Sequence edits in a minibinder against a bacterial lipocalin-like protein

The starting design was a helical minibinder of 92 residues, modelled against a strand-rich face of a bacterial lipocalin-like domain-containing protein. All structures and outcomes here reflect computational prediction rather than laboratory measurement.

Target sequence: MKRITHLTGISLLLAVTVLAHPWQKSDFSGTWVLDKDKSFSNGAGFDQTMTITHKNDAFKIEAKQKTARGEQAITEEFTLDGKVSEYNPPQPPNARGKRTASWLPNGRTILVNDEVSADGKVIRQVSRKMTLSADGKTLTVDLFIDDSRGSFESKRIYNRAG

Starting binder sequence: SAKEELRGLLRKYYQAYLQVTEESPEEEKEKVRRVFRSAIEEIERILERAGDERERRAAREYGRQKKRLLKSLEDLFNVPRELREIVDRLIE

Computed backbone of the complex, before any changes:
């Protein structure tokens, strides 16, 4: 018997049904191509494609972004366990990053928060809310960046490429 | 300054928005709507306290940059027309 007391034996069936549905976790794996017409940014360029490898709590993003200097690749790896992990951001050279990544209760949304510090000061905060559509064909990334220049937001909508 | 106060308010709003999904209970979504509504009202108060026109112009430009986030919330929270109209007036 679950933590639910014996007082209502009939409610056991209802509790099981509710628990089974809300906790099922989605698989973000795939190649995702930006839909520029549905996306918005008031900042720097967009990741044109993202390849996500998602197995259990392990999450890997390989993104490609077209710039004036050509196509650039960025790789990120983290665990969806809500624990702080550390990394070295590519810019600035002396920066240190701290990241948490966790599920929201709907089983298809993850929240990734980054805090970047340099010289003992927080210089950048980045939040990413990544939502997989119910049919699994659309990935939405709500991006919020707060740094010394101000705050910047983007809503990036990606379609699954096969 | 007015810009820094607006940045602080919008950060609090964004943090609340980030925690809610379409499947969240209606009461949780309404809490985010109240935070958003309060932030809009405070933007007006901050603009009224701004000391000169340059500072007010900067705050209005910041508000225009955030209007697109408001529109994305309309799909999730059914943002009332009154809030949309307030934002439109702020960025004129």
């Amino acid at each position: 018997m679950k933590r639910i007391t014996h007082l209502t034996g009939i409610s056991l069936l209802l509790a099981v049904t509710v628990l089974a549905h809300p906790w099922q976790k989605s698989d973000f794996s795939g190649t995702w191509v930006l839909d520029k017409d549905k996306s918005f940014s008031n900042g720097a360029g967009f990741d044109q494609t993202m390849t996500i490898t998602h197995k259990n709590d392990a999450f890997k993003i390989e993104a490609k972004q077209k710039t004036a200097r050509g196509e650039q690749a960025i790789t990120e790896e983290f665990t969806l366990d809500g624990k702080v992990s550390e990394y070295n951001p590519p810019q600035p050279p002396n920066a240190r990053g701290k990241r948490t990544a966790s599920w929201l209760p709907n089983g298809r949304t993850i929240l990734v928060n980054d805090e970047v510090s340099a010289d003992g000061k927080v210089i950048r905060q980045v939040s990413r809310k990544m939502t997989l559509s119910a049919d699994g064909k659309t990935l939405t990334v709500d991006l919020f960046i707060d740094d010394s220049r101000g705050s910047f937001e983007s809503k990036r909508i990606y379609n699954r490429a096969g | 300054s007015a810009k820094e106060e607006l940045r602080g308010l919008l950060r609090k709003y964004y943090q609340a928005y980030l925690q809610v999904t379409e499947e969240s209970p209606e009461e949780e979504k309404e809490k985010v709507r109240r935070v958003f509504r309060s932030a809009i009202e405070e933007i007006e108060r901050i603009l009224e306290r701004a000391g000169d026109e340059r500072e007010r112009r900067a705050a209005r430009e910041y508000g225009r940059q955030k209007k697109r986030l408001l529109k994305s919330l309309e799909d999730l929270f059914n943002v009332p027309r009154e809030l949309r109209e307030i934002v439109d007036r702020l960025i004129e």

The binder's first helix lay across the target's strands. Binder R7 and R11 formed salt bridges with target D146, Y14 rested on F144, Y17 hydrogen-bonded to D142, and L18 lay against L111 and K129. In the following loop, binder T21 and E23 met the target around N106, while Y62, K66 and R68 of the third helix reached target S151, E153 and F40. Each trial was built on the running best, initially this design, and compared with it. Edited positions always belong to the binder, and their contact partners to the target.

Trial 1. E5→R + Y14→Q changed the first helix, where E5 had no stable contact and Y14 rested on F144. Predicted binding improved, and the variant became the running best. R5 stayed off the target and Q14 still lay against F144. Binder L18 exchanged K129 for S127, and binder K66 no longer leaned on E153. An aromatic ring thus appeared unnecessary at position 14, although the gain could not be assigned to either edit.

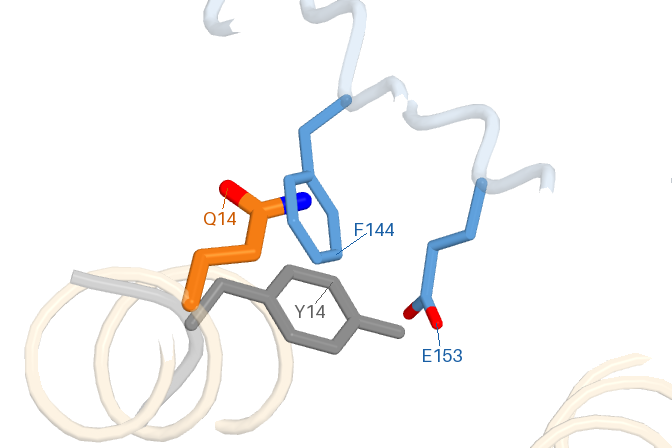
Y14→Q beside target F144 and E153, with the old side chain in gray, the new one in orange and target residues in blue. The close-ups each come from a single predicted structure, whose polar contacts are dashed; the text counts only contacts that most of the models share.

Trial 2. R7→E + T21→W replaced an arginine that engaged D146, G150 and the D147 backbone, and a loop threonine nestled against L104, N106 and T109. The target was predicted to be bound far worse than by the running best. No reliable placement of the binder emerged. Glutamate could have been repelled by the target's aspartates, and tryptophan may have been too large for the threonine's niche.

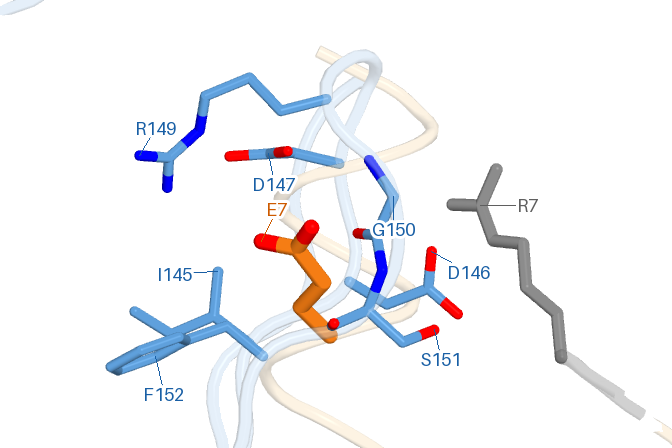
R7→E laid onto the earlier design's pose, near target D146, D147 and G150.

Trial 3. E23→D + E82→V shortened a loop residue that hydrogen-bonded to N106 and paired with R108, and replaced a fourth-helix glutamate with no lasting contact. The binder was expected to attach more firmly, and both edits were carried forward. D23 kept the same interactions and V82 made none, but the pose shifted. The backbone of binder F77 now bonded to K155 and binder R84 met E153, while R7 lost its contacts. The gain may have come from this repositioning.

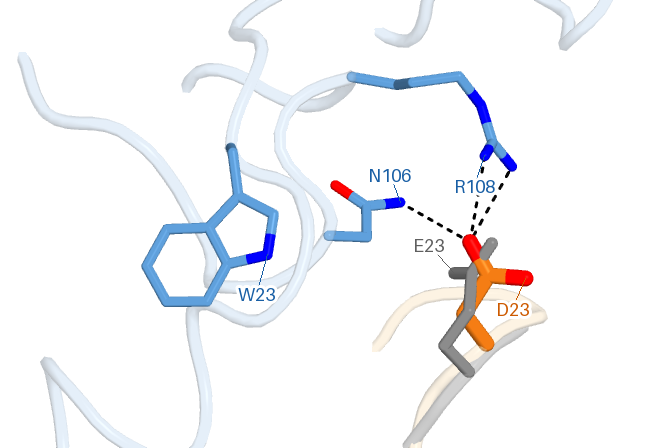
E23→D with target W23, N106 and R108.

Trial 4. E55→L + E61→K removed two third-helix glutamates, neither in steady contact with the target. Modelling indicated impaired binding, and the edits were dropped. The new residues also stayed clear of the target, yet the pose moved and the bond from binder F77 to K155 disappeared. Any effect was presumably indirect, since contacts at the edited sites did not explain it.

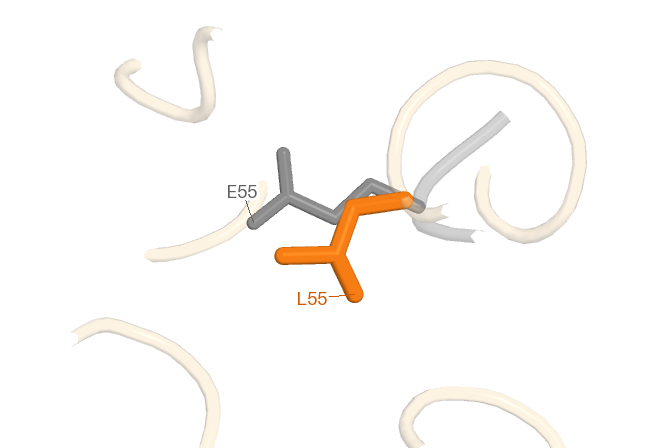
E55→L with the old binder laid onto the new pose and no target residue close enough to draw.

Trial 5. R11→E + F77→L altered a first-helix arginine paired with D146 and the loop residue whose backbone bonded to K155. The change decreased predicted affinity and was not kept. E11 had no stable partner, and L77 only grazed K155. An acid near D146 was plausibly unfavorable, but the lost backbone bond could also have contributed.

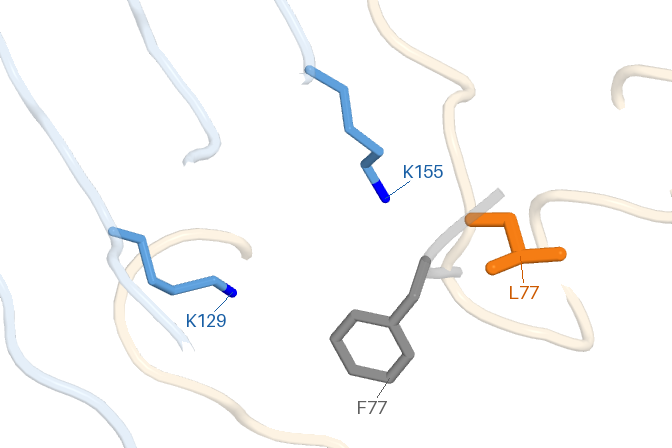
F77→L near target K129 and K155.

Trial 6. R11→H + Q19→L + D23→E + R81→K involved the salt bridge to D146, a glutamine at the fringe of L104 and L111, the acid facing N106 and R108, and a fourth-helix arginine lying on F40. Predicted binding was essentially unchanged, so the running best stood. H11 lost the salt bridge, L19 remained peripheral, and E23 and K81 preserved their predecessors' contacts. Binder R84 additionally reached F40. The bridge from position 11 therefore seemed dispensable, unless the other edits compensated for it.

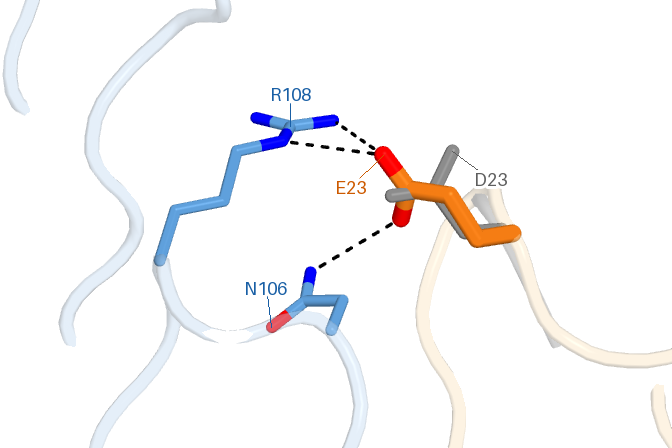
D23→E with target N106 and R108.

Trial 7. D23→Y + R81→F put aromatic rings in place of the aspartate bound to N106 and R108 and the arginine on F40. The target was expected to be held much more weakly than by the running best. The complex had no dependable pose. Tyrosine could not supply the negative charge that both aspartate and glutamate had offered R108, a likely cause, though F81 may have shared responsibility.

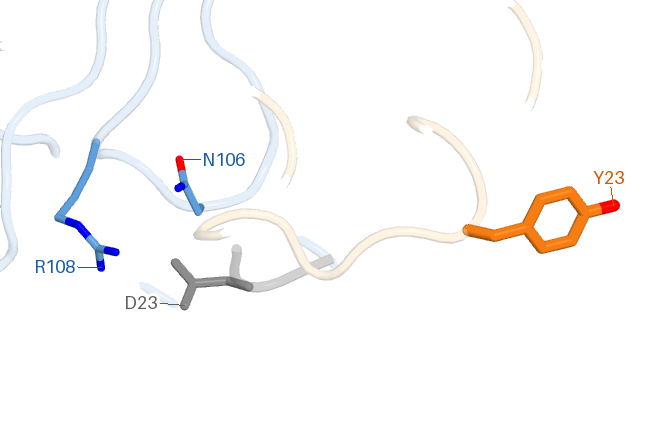
D23→Y laid onto the earlier design's pose, beside target N106 and R108.

Trial 8. Y17→D + R81→M again replaced the arginine on F40, along with a central first-helix residue. In the running best, Y17 lay against D142 and F144, hydrogen-bonded to D142 and K155, and bonded through its backbone to K129. The binder was predicted to attach far less firmly, and the edits were discarded. Its position on the target was uncertain. Aspartate would have removed the ring and brought a like charge toward D142, while the contribution of M81 was unresolved.

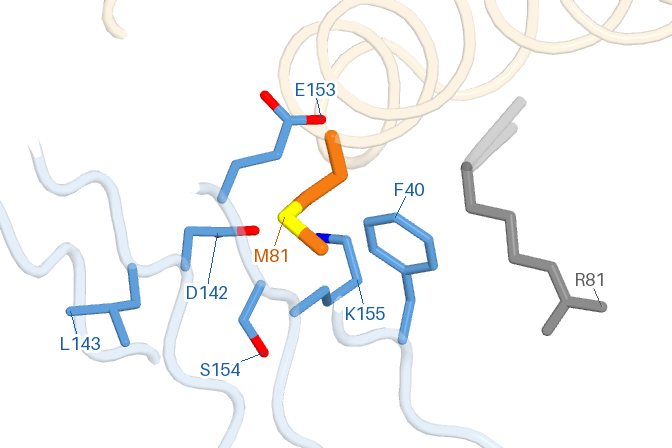
R81→M laid onto the earlier design's pose, near target F40, D142, E153 and K155.

Trial 9. Y17→E + R81→F revisited the tyrosine spanning D142, F144 and K155 and the arginine on F40. Computed binding was severely impaired, leaving the running best in place. E17 retained only the backbone bond to K129, whereas F81 spread over F40, S41, N42, E153 and S154. That broader contact did not rescue the design, suggesting that the tyrosine's ring and hydroxyl mattered more.

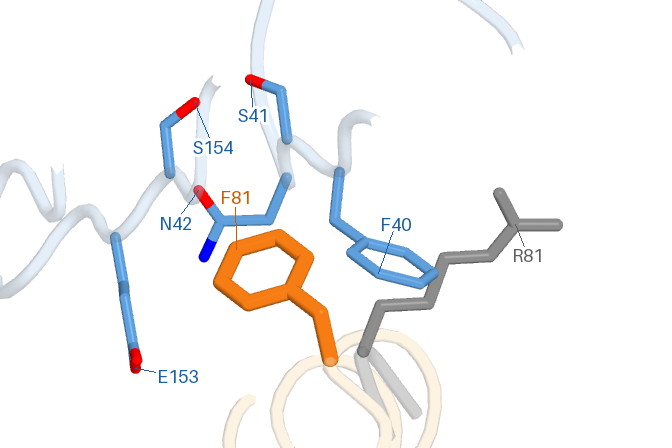
R81→F among target F40, S41, N42, E153 and S154.

Trial 10. L18→S + R84→K changed a first-helix leucine then seated among L111, S127, K129 and F144, and a fourth-helix arginine touching E153. Predicted affinity fell sharply, and neither edit was retained. S18 reached only L111, and binder Y17 lost its hold on D142 and F144. K84 lay along S151, F152 and E153 and bonded to the S151 backbone. A small polar residue probably underfilled the leucine's site and unsettled the neighboring tyrosine.

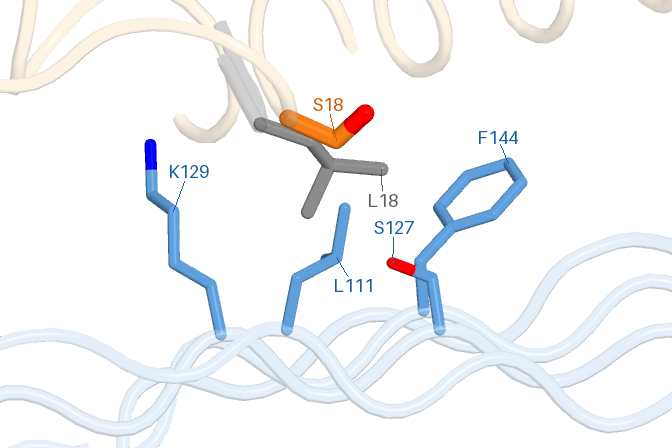
L18→S with target L111, S127, K129 and F144.

Trial 11. L18→A + R81→V shortened the same seated leucine and the arginine on F40. Predicted binding weakened relative to the running best, which was kept. A18 merely brushed L104, L111, S127 and K129, and V81 left F40 for a marginal contact with E153. Together with the serine variant, this suggested that position 18 needed nonpolar bulk, although neither trial isolated it.

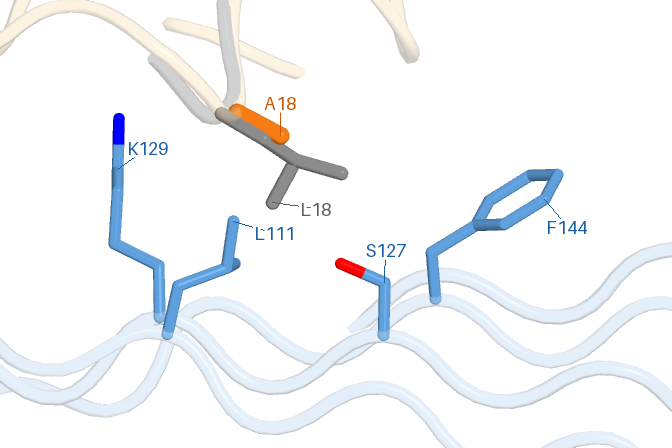
L18→A with target L111, S127, K129 and F144.

Trial 12. R11→K + Q14→F + Y17→K + R81→M altered the residues facing D146, F144, the D142–K155 region and F40, respectively. The target was predicted to be bound less well, and the set was dropped. K11 preserved the salt bridge, M81 stayed on F40, F14 covered F144, S151 and E153, and binder Q15 also reached F144. K17 kept the backbone bond to K129 and paired with E153, but gave up the tyrosine's side-chain contacts. As with both acidic replacements, loss of the tyrosine was a plausible cause.

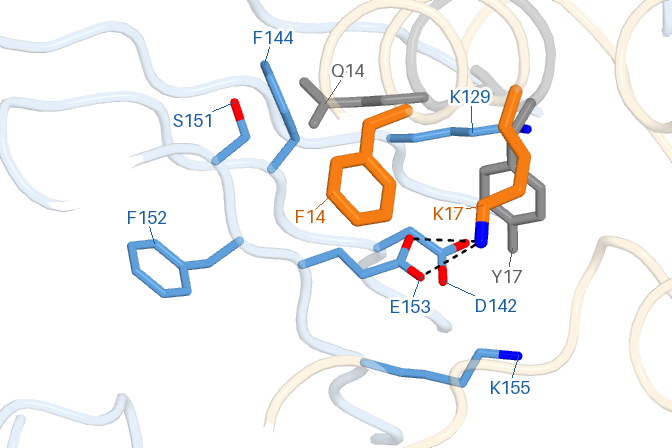
Y17→K + Q14→F near target K129, D142, F144, E153 and K155.

Trial 13. L18→R + T21→F enlarged the leucine set between L111 and F144 and the threonine against L104, N106 and T109. The binder was expected to attach much less firmly, and the running best remained. No trustworthy arrangement was obtained. Arginine would have put a positive charge in a largely nonpolar site beside K129, and phenylalanine, like tryptophan earlier, may have crowded position 21.

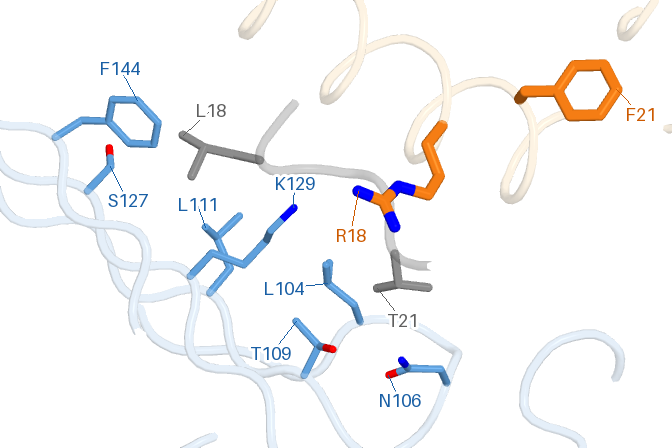
L18→R + T21→F laid onto the earlier design's pose, near target L104, N106, T109, L111, K129 and F144.

Trial 14. K12→A + V32→A + R57→K + R68→K were spread over the first three helices, at positions without steady target contact in the running best. Modelled binding was impaired, and the edits were set aside. None of the replacements engaged the target, so the contacts offered no explanation.

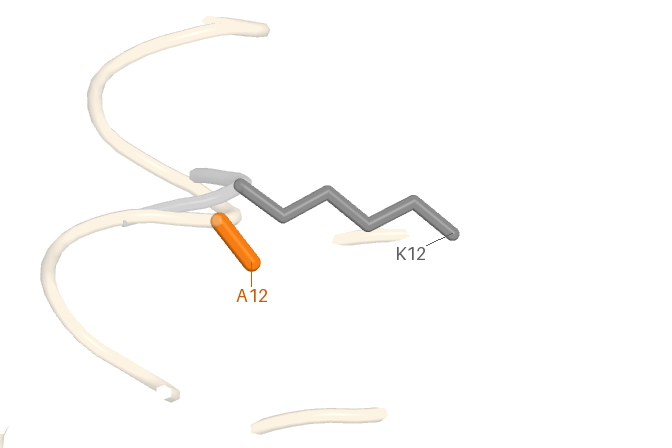
K12→A, with no target residue close enough to draw.

Trial 15. D23→E + R84→Y lengthened the acid at N106 and R108 and replaced the arginine against E153. Predicted affinity was about the same, and the running best was retained. E23 reproduced the aspartate's interactions, and Y84 still touched E153. As in trial 6, either acid appeared to suit position 23.

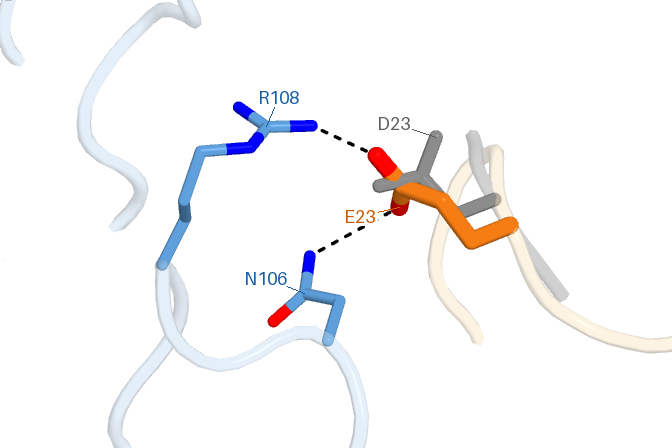
D23→E beside target N106 and R108.

Trial 16. Y13→Q + Q14→I + I43→A + E61→K changed the glutamine on F144 and one residue without stable target contact in each of the first three helices. Predicted binding improved greatly, and this variant became the running best. Of the new residues, only I14 touched the target, again at F144. The pose shifted, so that binder R7 regained its salt bridge to D146 and bonded to the backbones of D147 and G150, while the F77 and R84 contacts from trial 3 were lost. Nonpolar isoleucine plausibly suited the phenyl ring, but no single edit could be credited. E61→K had also accompanied the decline in trial 4.

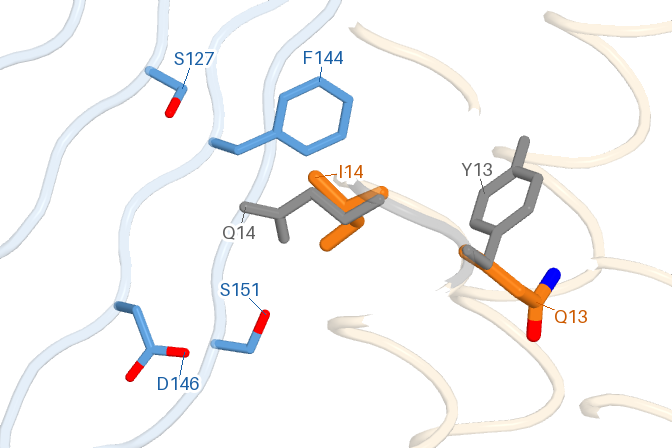
Q14→I + Y13→Q near target S127, F144, D146 and S151.

Trial 17. R7→K + D23→L replaced the arginine engaging D146, D147 and G150 and the aspartate engaging N106 and R108. The target was predicted to be bound far more weakly, and both edits were discarded. The binder could not be placed reliably. Lysine kept the charge but lacked arginine's forked hydrogen-bonding group, and leucine could not pair with R108, so both ends of the interface may have loosened.

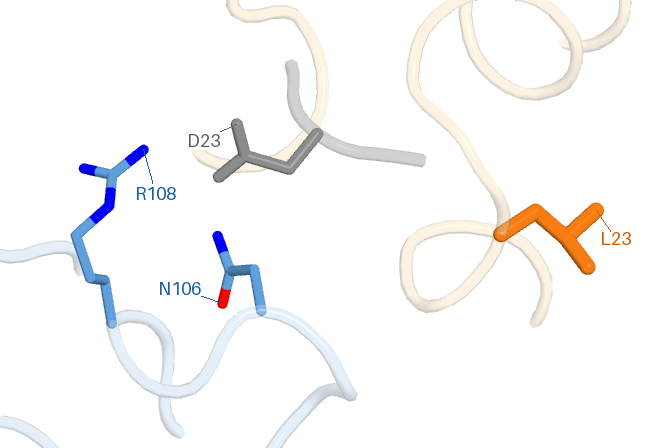
D23→L laid onto the earlier design's pose, beside target N106 and R108.

The best design overall came from trial 16 and carried E5→R + Y13→Q + Y14→I + E23→D + I43→A + E61→K + E82→V. Its interface was modelled with confidence, and its predicted binding far exceeded that of the start.

Final binder sequence: SAKERLRGLLRKQIQAYLQVTEDSPEEEKEKVRRVFRSAIEEAERILERAGDERERRAARKYGRQKKRLLKSLEDLFNVPRVLREIVDRLIE

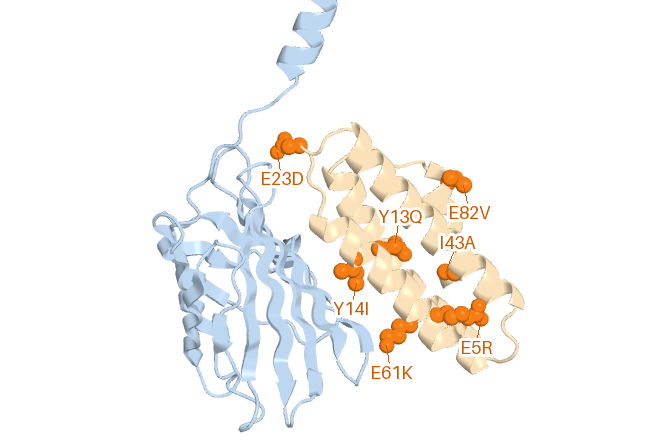
The final complex, with the target in pale blue, the binder in pale orange and side chains differing from the start as orange spheres.

Because edits always came in groups, the preferences of individual positions remain inferences. The predictions favored an interface carried by the binder's first helix and following loop. At its center they favored tyrosine at 17 for target D142 and F144, leucine at 18 among L111, S127, K129 and F144, and isoleucine at 14 on F144. At one end they favored arginine at 7 for D146 and the nearby backbone, with a less critical salt bridge from 11. At the other they favored a compact threonine at 21 and either acid at 23 for N106 and R108, which binder E22 also engaged in the final design. The third helix added support, with Q65 and R68 at target E153, L69 at F144 and S72 at K155. The predictions disfavored designs with acids at 7 or 11, charged residues at 17, small or charged residues at 18, aromatic rings at 21, or uncharged replacements at 23.